The target is thiamine biosynthesis protein.

Target sequence: MKITLNDEPFECPEAMTVETLLNQINRFQPGTALAINQTIIPHATWSQHQVQDGDDILLFQAIAGG

Starting nanobody (VHH), numbered sequentially along its chain: EVQLVESGGGLVQPGGSLRLSCAASGFTFDSYVIIGWVRRAPGKGEELVAYLRLRNGKTDYADSVKGRFTISADISKNTAYLQMNSLRVEDTAVYYCAKLAGITEGGDAHWGQGTLVTVSS

The predicted pose of the binder on its target:
């Protein structure tokens, strides 16, 4: 299945939750917020939210900055 | 050197309004920029409140703030704004401005110290 992550094409070989996707790309960390198809997805639903073919995902991540 | 500096927070009564500003430096607002406002309420994780994709002007809002908050940008001032109307006690949080990080950049979004919004009677 094909999705878009931060305007870049990304291919998911199988159905997965948002949490699983973030773990596979090493982005499941504190300070992360995201939207799917222009809908903001709360942290509490990530373990249950299934990624769909054609999803447009925007991922906002914080890092330890200065 | 990317910096985002939030301002405009304060104490306001329920039903009141505030306008937050996010002044950017170290990069220019252009068609590749996506700016978001994220809030952290006491005892809760981060919530993406609104975002703006500069390429096409598309915006979206969390259901909890739809119809009350408006995100905008002034490209000539390199500044984004969040207009918050009809504020409620549950909007109390530290509000952060965030720039979207590329997937290959190792999570390079910078969050400042935030600006505190307290809604209390």
């Amino acid at each position: 299945m094909k999705i878009t992550l931060n305007d870049e094409p990304f291919e998911c070989p199988e159905a997965m939750t948002v949490e699983t996707l973030l773990n596979q790309i090493n982005r499941f960390q504190p300070g992360t917020a995201l939207a799917i198809n222009q809908t903001i997805i709360p942290h509490a639903t990530w373990s249950q939210h299934q990624v769909q073919d054609g999803d447009d995902i925007l991922l906002f991540q914080a890092i330890a900055g200065g | 050197e990317v910096q985002l500096v939030e301002s405009g927070g304060g104490l306001v009564q329920p039903g009141g309004s505030l306008r937050l500003s996010c002044a950017a430096s170290g990069f220019t607002f252009d068609s590749y920029v996506i700016i978001g406002w994220v809030r952290r309420a006491p005892g809760k994780g981060e919530e993406l409140v609104a975002y703006l994709r500069l390429r096409n002007g598309k915006t979206d809002y969390a259901d909890s703030v739809k119809g009350r908050f408006t995100i905008s940008a002034d490209i000539s001032k390199n500044t984004a704004y969040l207009q918050m109307n009809s504020l409620r006690v549950e909007d109390t949080a530290v509000y952060y401005c965030a720039k979207l990080a590329g997937i290959t950049e190792g999570g390079d979004a910078h969050w400042g110290q935030g600006t505190l919004v307290t809604v209390s009677s």

All structures and binding effects described here are predicted by computation, not measured in a laboratory.

## Trial 1: K58S and I103D

K58S in CDR2 and I103D in CDR3 leave computed binding about level with the starting design. Binder position 58 gives up a marginal contact with target Q38. I103 packs against target L5 and N6, whereas the aspartate forms a salt bridge with target R27, so one interaction may offset the other. The starting design remains the running best.

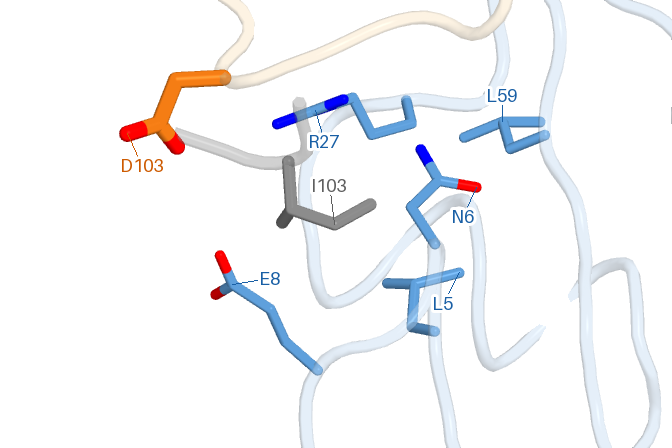
I103D beside target L5, N6 and R27, with the old side chain gray, the new one orange and target residues blue. In every panel, a dashed line is a polar contact in that particular model; the discussion ignores those that don't recur across predictions.

## Trial 2: I34A and L100N

With I34A in CDR1 and L100N in CDR3, predicted affinity is far higher. The smaller A34 still rests against target L58 and F60, while N100 only grazes target N6 and L58 to F60, where leucine packed. Elsewhere, binder Y51 gains a hydrogen bond to the backbone of target Q38, and binder V2 reaches target I63.

Trimming two hydrophobic side chains over one patch may let the binder settle better, though neither mutation is tested alone. Both carry forward.

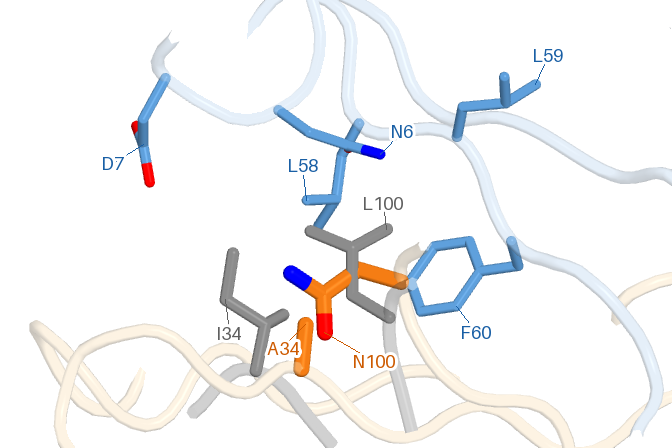
I34A and L100N near target N6, L58, L59 and F60.

## Trial 3: K58S and G106P

Pairing K58S with G106P in CDR3 makes little difference in silico. Serine packs against target Q38, as lysine does in the running best. P106 loses glycine's backbone hydrogen bond to target R27, and binder I103 loses one too, but binder E105 gains one, perhaps compensating. Neither mutation is kept.

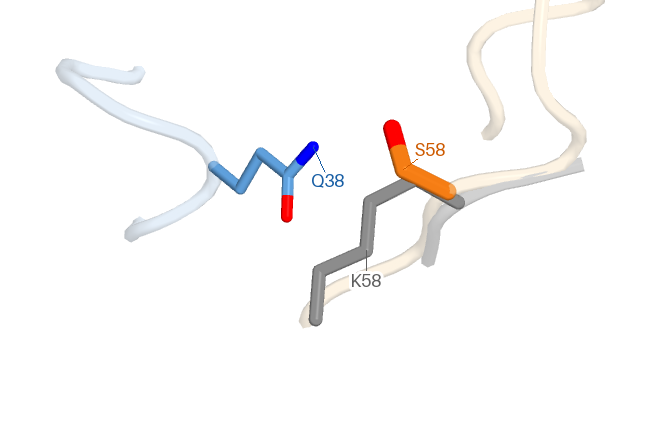
K58S next to target Q38.

## Trial 4: A101Y and A109G

Predicted affinity holds steady with the CDR3 mutations A101Y and A109G. Y101 retains the backbone hydrogen bonds to target N6 and L59 and shifts its packing from target Q61 to I63. G109 loses alanine's contact with target G31. This looks like an even exchange, and the running best stands.

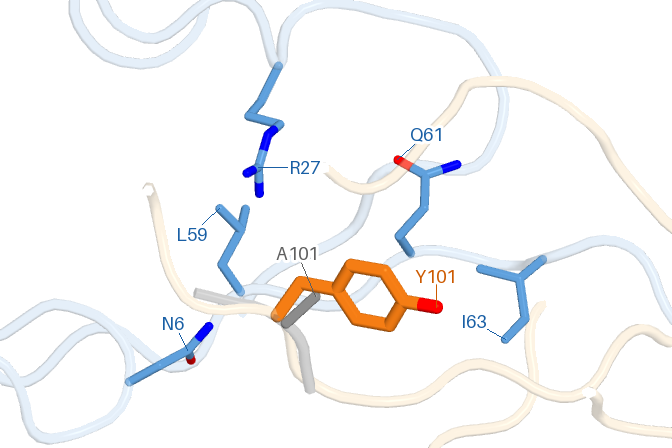
A101Y among target N6, L59, Q61 and I63.

## Trial 5: Y32G, G106P and D108T

The calculation is indifferent to Y32G in CDR1 combined with G106P and D108T in CDR3. Binder position 32 has no stable target contact either way, and position 108 only brushes target Q29. P106 again drops the bond to target R27, at no evident net cost. None is adopted.

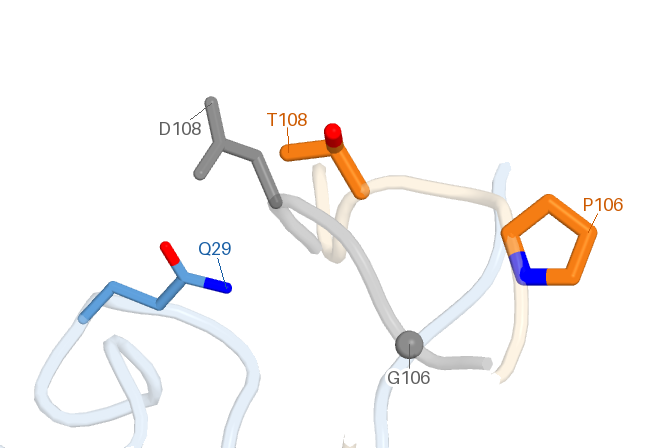
G106P and D108T near target Q29, with the old binder laid onto the new pose.

## Trial 6: K58R, G106P and A109S

K58R, G106P and A109S leave computed binding essentially unchanged. R58 adds a hydrogen bond to target Q38, S109 adds one to target Q61, and the bond to target R27 passes from binder position 106 to E105. New hydrogen bonds may yield little because polar groups must give up water to form them. The running best stays.

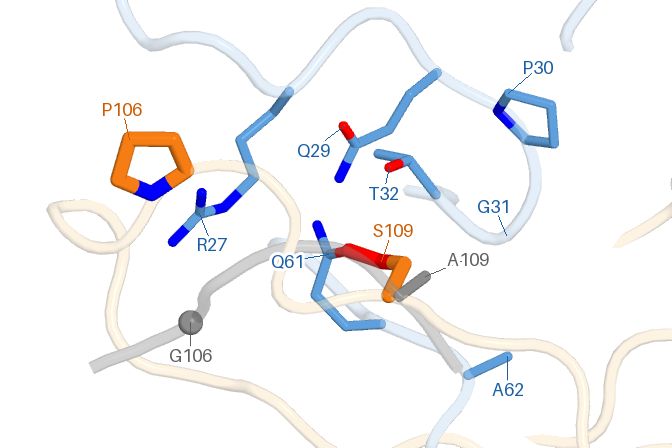
A109S and G106P with target R27, G31 and Q61.

## Trial 7: K58S, G102P, G106P and D108T

Computed binding goes up when K58S joins G102P, G106P and D108T in CDR3. Both prolines lose the backbone hydrogen bonds that the glycines made to target R27, while binder E105 gains one. S58 stays against target Q38, and T108 skims target Q29 and Q61.

The contacts do not explain the gain. Proline restricts the backbone, so a stiffer loop may cost less to order on binding. G102P is the only mutation not seen before, but it could depend on its companions. All four enter the running best.

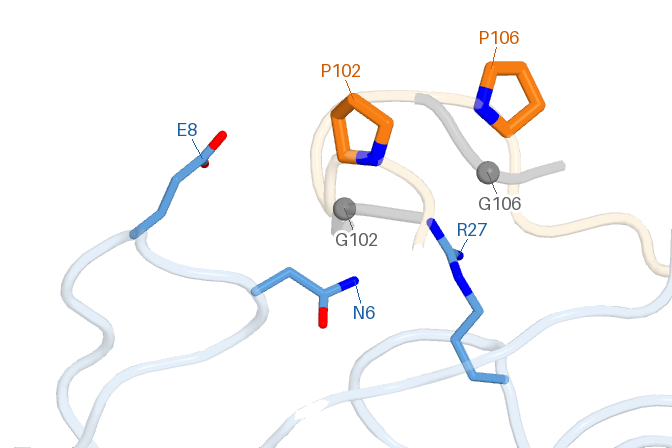
G102P and G106P near target N6, E8 and R27.

## Trial 8: I35T, S58N, K99V and G107E

I35T in CDR1, S58N in CDR2, and K99V and G107E in CDR3 are strongly disfavored by the calculation. The first two hardly alter their contacts. V99 loses lysine's backbone pairing with target Q61 and its packing against target I63, and E107 loses glycine's backbone bond to target Q29. Binder V2 and Q3 also shed contacts with the target's C-terminal tail. The CDR3 mutations seem the likelier causes, and the set is discarded.

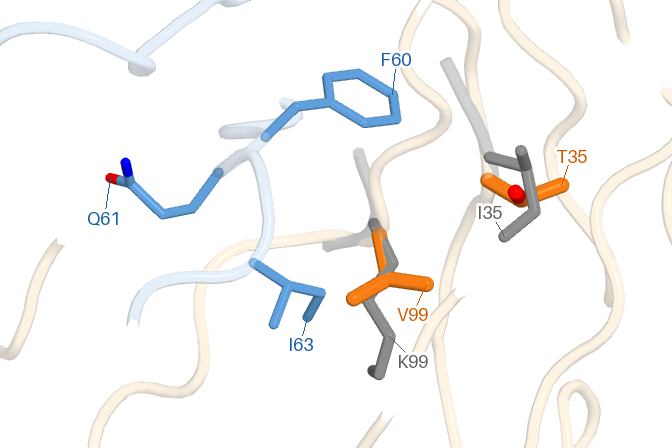
K99V and I35T beside target F60, Q61 and I63.

## Trial 9: Y51R, K99D and P102N

Predicted affinity is far lower with Y51R in CDR2 plus K99D and P102N. R51 keeps the hydrogen bond to the backbone of target Q38 but loses tyrosine's packing against target A35 and L58, and its charge probably suits this hydrophobic patch poorly. D99 keeps the backbone pairing with target Q61 but leaves target I63. N102 gains a backbone bond to target R27, evidently too little to compensate. The running best is unchanged.

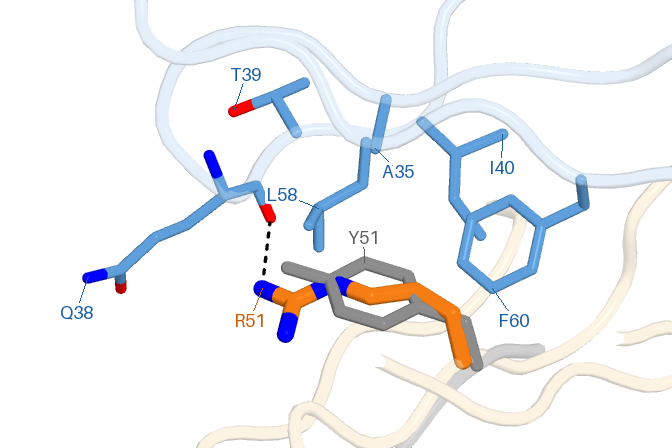
Y51R against target A35, Q38, I40, L58 and F60.

## Trial 10: D30N, S58R, N100L and T108D

The variant with D30N in CDR1, S58R, N100L and T108D underperforms in silico. Binder positions 30 and 108 make little or no contact, and R58 adds a hydrogen bond to target Q38. L100 restores packing against target N6, L58 and F60, yet binder V2, Q3 and L4 lose contacts with the target's tail. As trial 2 suggests, leucine here may pack locally at the expense of the wider fit. Nothing carries forward.

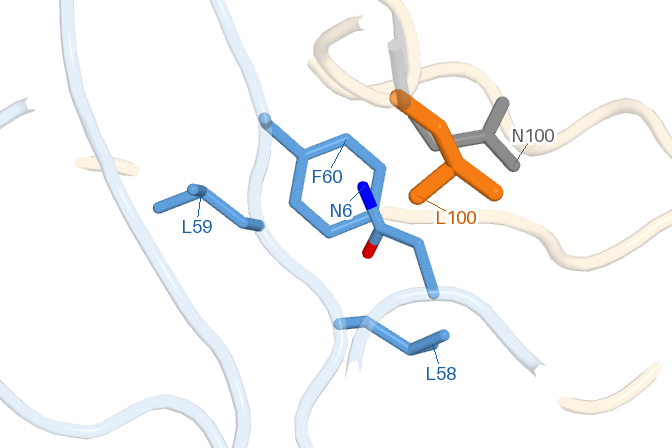
N100L facing target N6, L58, L59 and F60.

## Trial 11: A34F and R53N

Computed binding goes down sharply with A34F in CDR1 and R53N in CDR2. F34 touches target L58 and F60 just as alanine does, so its bulk brings no new partner. R53 forms salt bridges with target D7 and D56 and lies against target L58, whereas the short, neutral asparagine holds none of these. Lost charge pairing is a plausible cause, though crowding by F34 may contribute. Both are dropped.

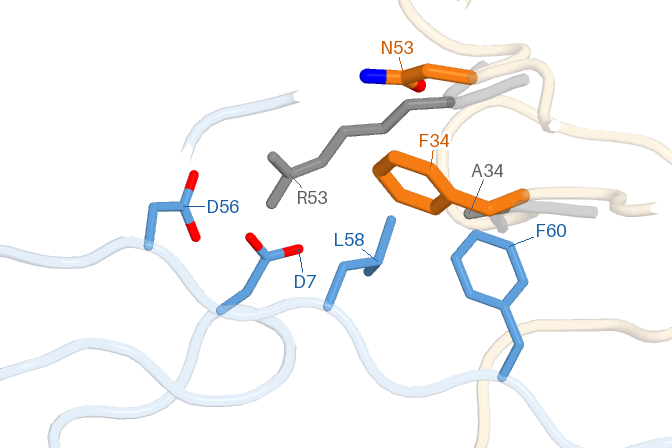
A34F and R53N with target D7, D56, L58 and F60.

## Trial 12: T104G, T108D and A109S

T104G, T108D and A109S, all in CDR3, roughly tie with the running best in silico. Both threonines have only glancing contacts to lose. S109 no longer packs against target G31, and binder H110 loses a backbone bond to target I63. These positions appear fairly tolerant, and the running best is retained.

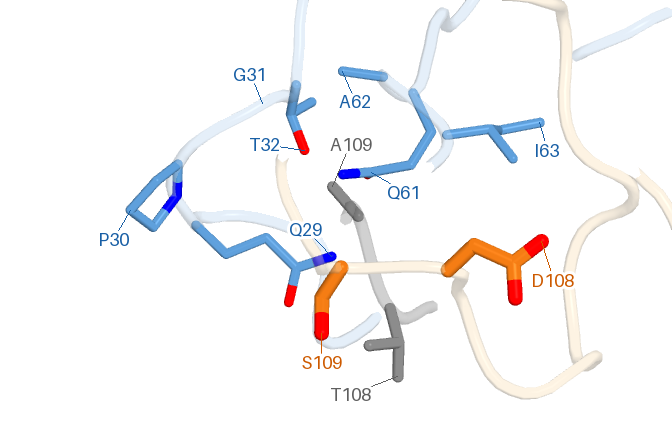
A109S and T108D near target Q29, G31, Q61 and I63.

## Trial 13: A101Y, T104S and A109G

A101Y, T104S and A109G are together favored by the calculation. Y101 keeps the backbone bond to target N6, packs against target Q61, and hydrogen bonds to the backbone of target I63 and G65, which alanine's side chain cannot do. G109 trades packing against target G31 for backbone pairing with target A64. S104, like threonine, only grazes target E8.

A101Y and A109G made no difference in trial 4, so their value may depend on T104S or on the mutations adopted in trial 7. All three join the running best.

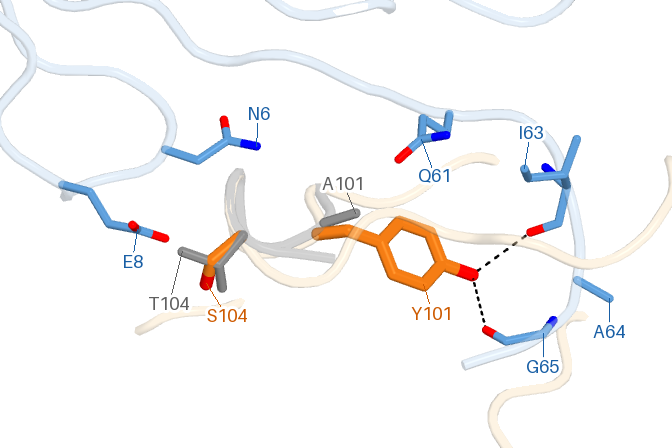
A101Y and T104S with target N6, E8, Q61, I63 and G65.

## Trial 14: R53V, I103K, G107Y and T108W

With R53V in CDR2 and I103K, G107Y and T108W in CDR3, predicted affinity is much lower. V53 forfeits the salt bridges to target D7 and D56. K103 loses isoleucine's packing against target L5 and N6 and its backbone bonds to target E8 and R27. Y107 loses glycine's backbone bond to target Q61, while W108 remains peripheral. With so many losses, no single mutation can be blamed, and none is kept.

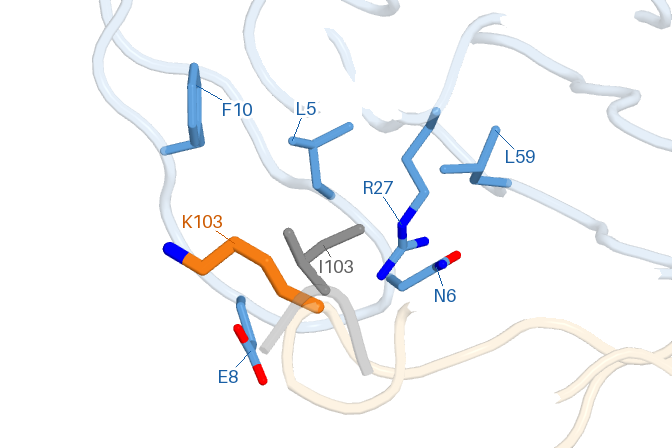
I103K among target L5, N6, E8, F10 and R27.

## Trial 15: N100L, P102G, I103P and S104T

The CDR3 mutations N100L, P102G, I103P and S104T send computed binding down. L100 extends packing from target L58 to N6 and F60, but binder A34 loses target L58 and binder Y101 loses its bond to target N6. G102 regains a backbone bond to target R27, P103 swaps target N6 for I25 as a packing partner, and T104 makes scant contact. Renewed crowding by leucine or altered loop flexibility could be responsible. The running best holds.

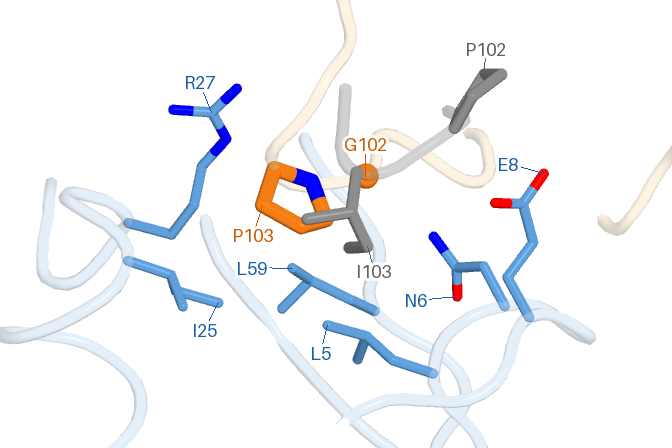
I103P and P102G near target L5, N6, I25 and R27.

## Trial 16: A34L, R53Q, R55F and N56Y

A34L in CDR1, with R53Q, R55F and N56Y in CDR2, underperforms by a wide margin in silico. In the running best, A34 meets target L58 and F60, both arginines pair with target D7, R53 also pairs with target D56, and N56 brushes target Q38. The variant cannot be placed reliably on the target, so its contacts are unknown. Removing both positive charges is a reasonable suspect, and the set is rejected.

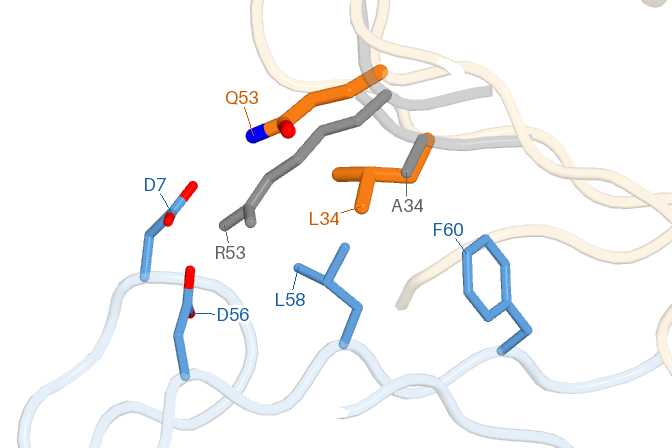
A34L and R53Q with target D7, D56, L58 and F60.

## What the predictions favor

The overall best is the design from trial 13, carrying I34A, K58S, L100N, A101Y, G102P, T104S, G106P, D108T and A109G. Its predicted affinity is far higher than the starting design's, and its interface is modelled with moderate confidence.

Final sequence: EVQLVESGGGLVQPGGSLRLSCAASGFTFDSYVAIGWVRRAPGKGEELVAYLRLRNGSTDYADSVKGRFTISADISKNTAYLQMNSLRVEDTAVYYCAKNYPISEPGTGHWGQGTLVTVSS

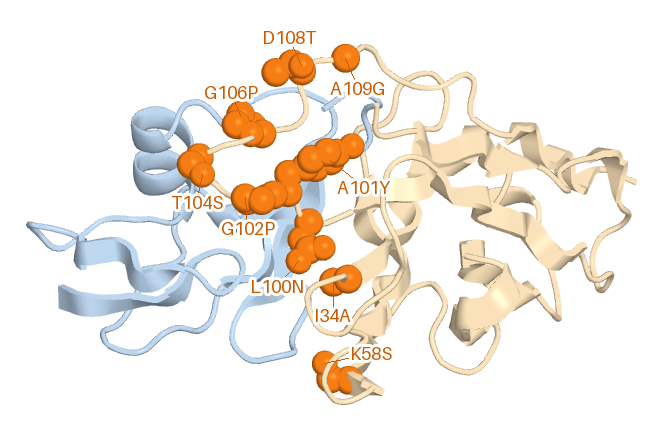
The final complex, with the target pale blue, the binder pale orange and side chains that differ from the start as orange spheres.

Because mutations came in groups, preferences at single positions are inferences. On the target's hydrophobic face around I40, L58 and F60, the predictions favor packing by binder L48 and aromatic Y51, with a small residue at 34 and asparagine at 100. Target D7 and D56 call for long, positive side chains, supplied by binder R53 and R55.

In CDR3, the favored design has K99, Y101 and G109 along target Q61 to G65, I103 against target L5 and N6, prolines at 102 and 106, and glycine at 107. Binder positions 58, 104 and 108 appear more permissive. The calculation disfavors combinations that remove R53, replace K99, put arginine at 51, enlarge A34 or G107, or return leucine to 100.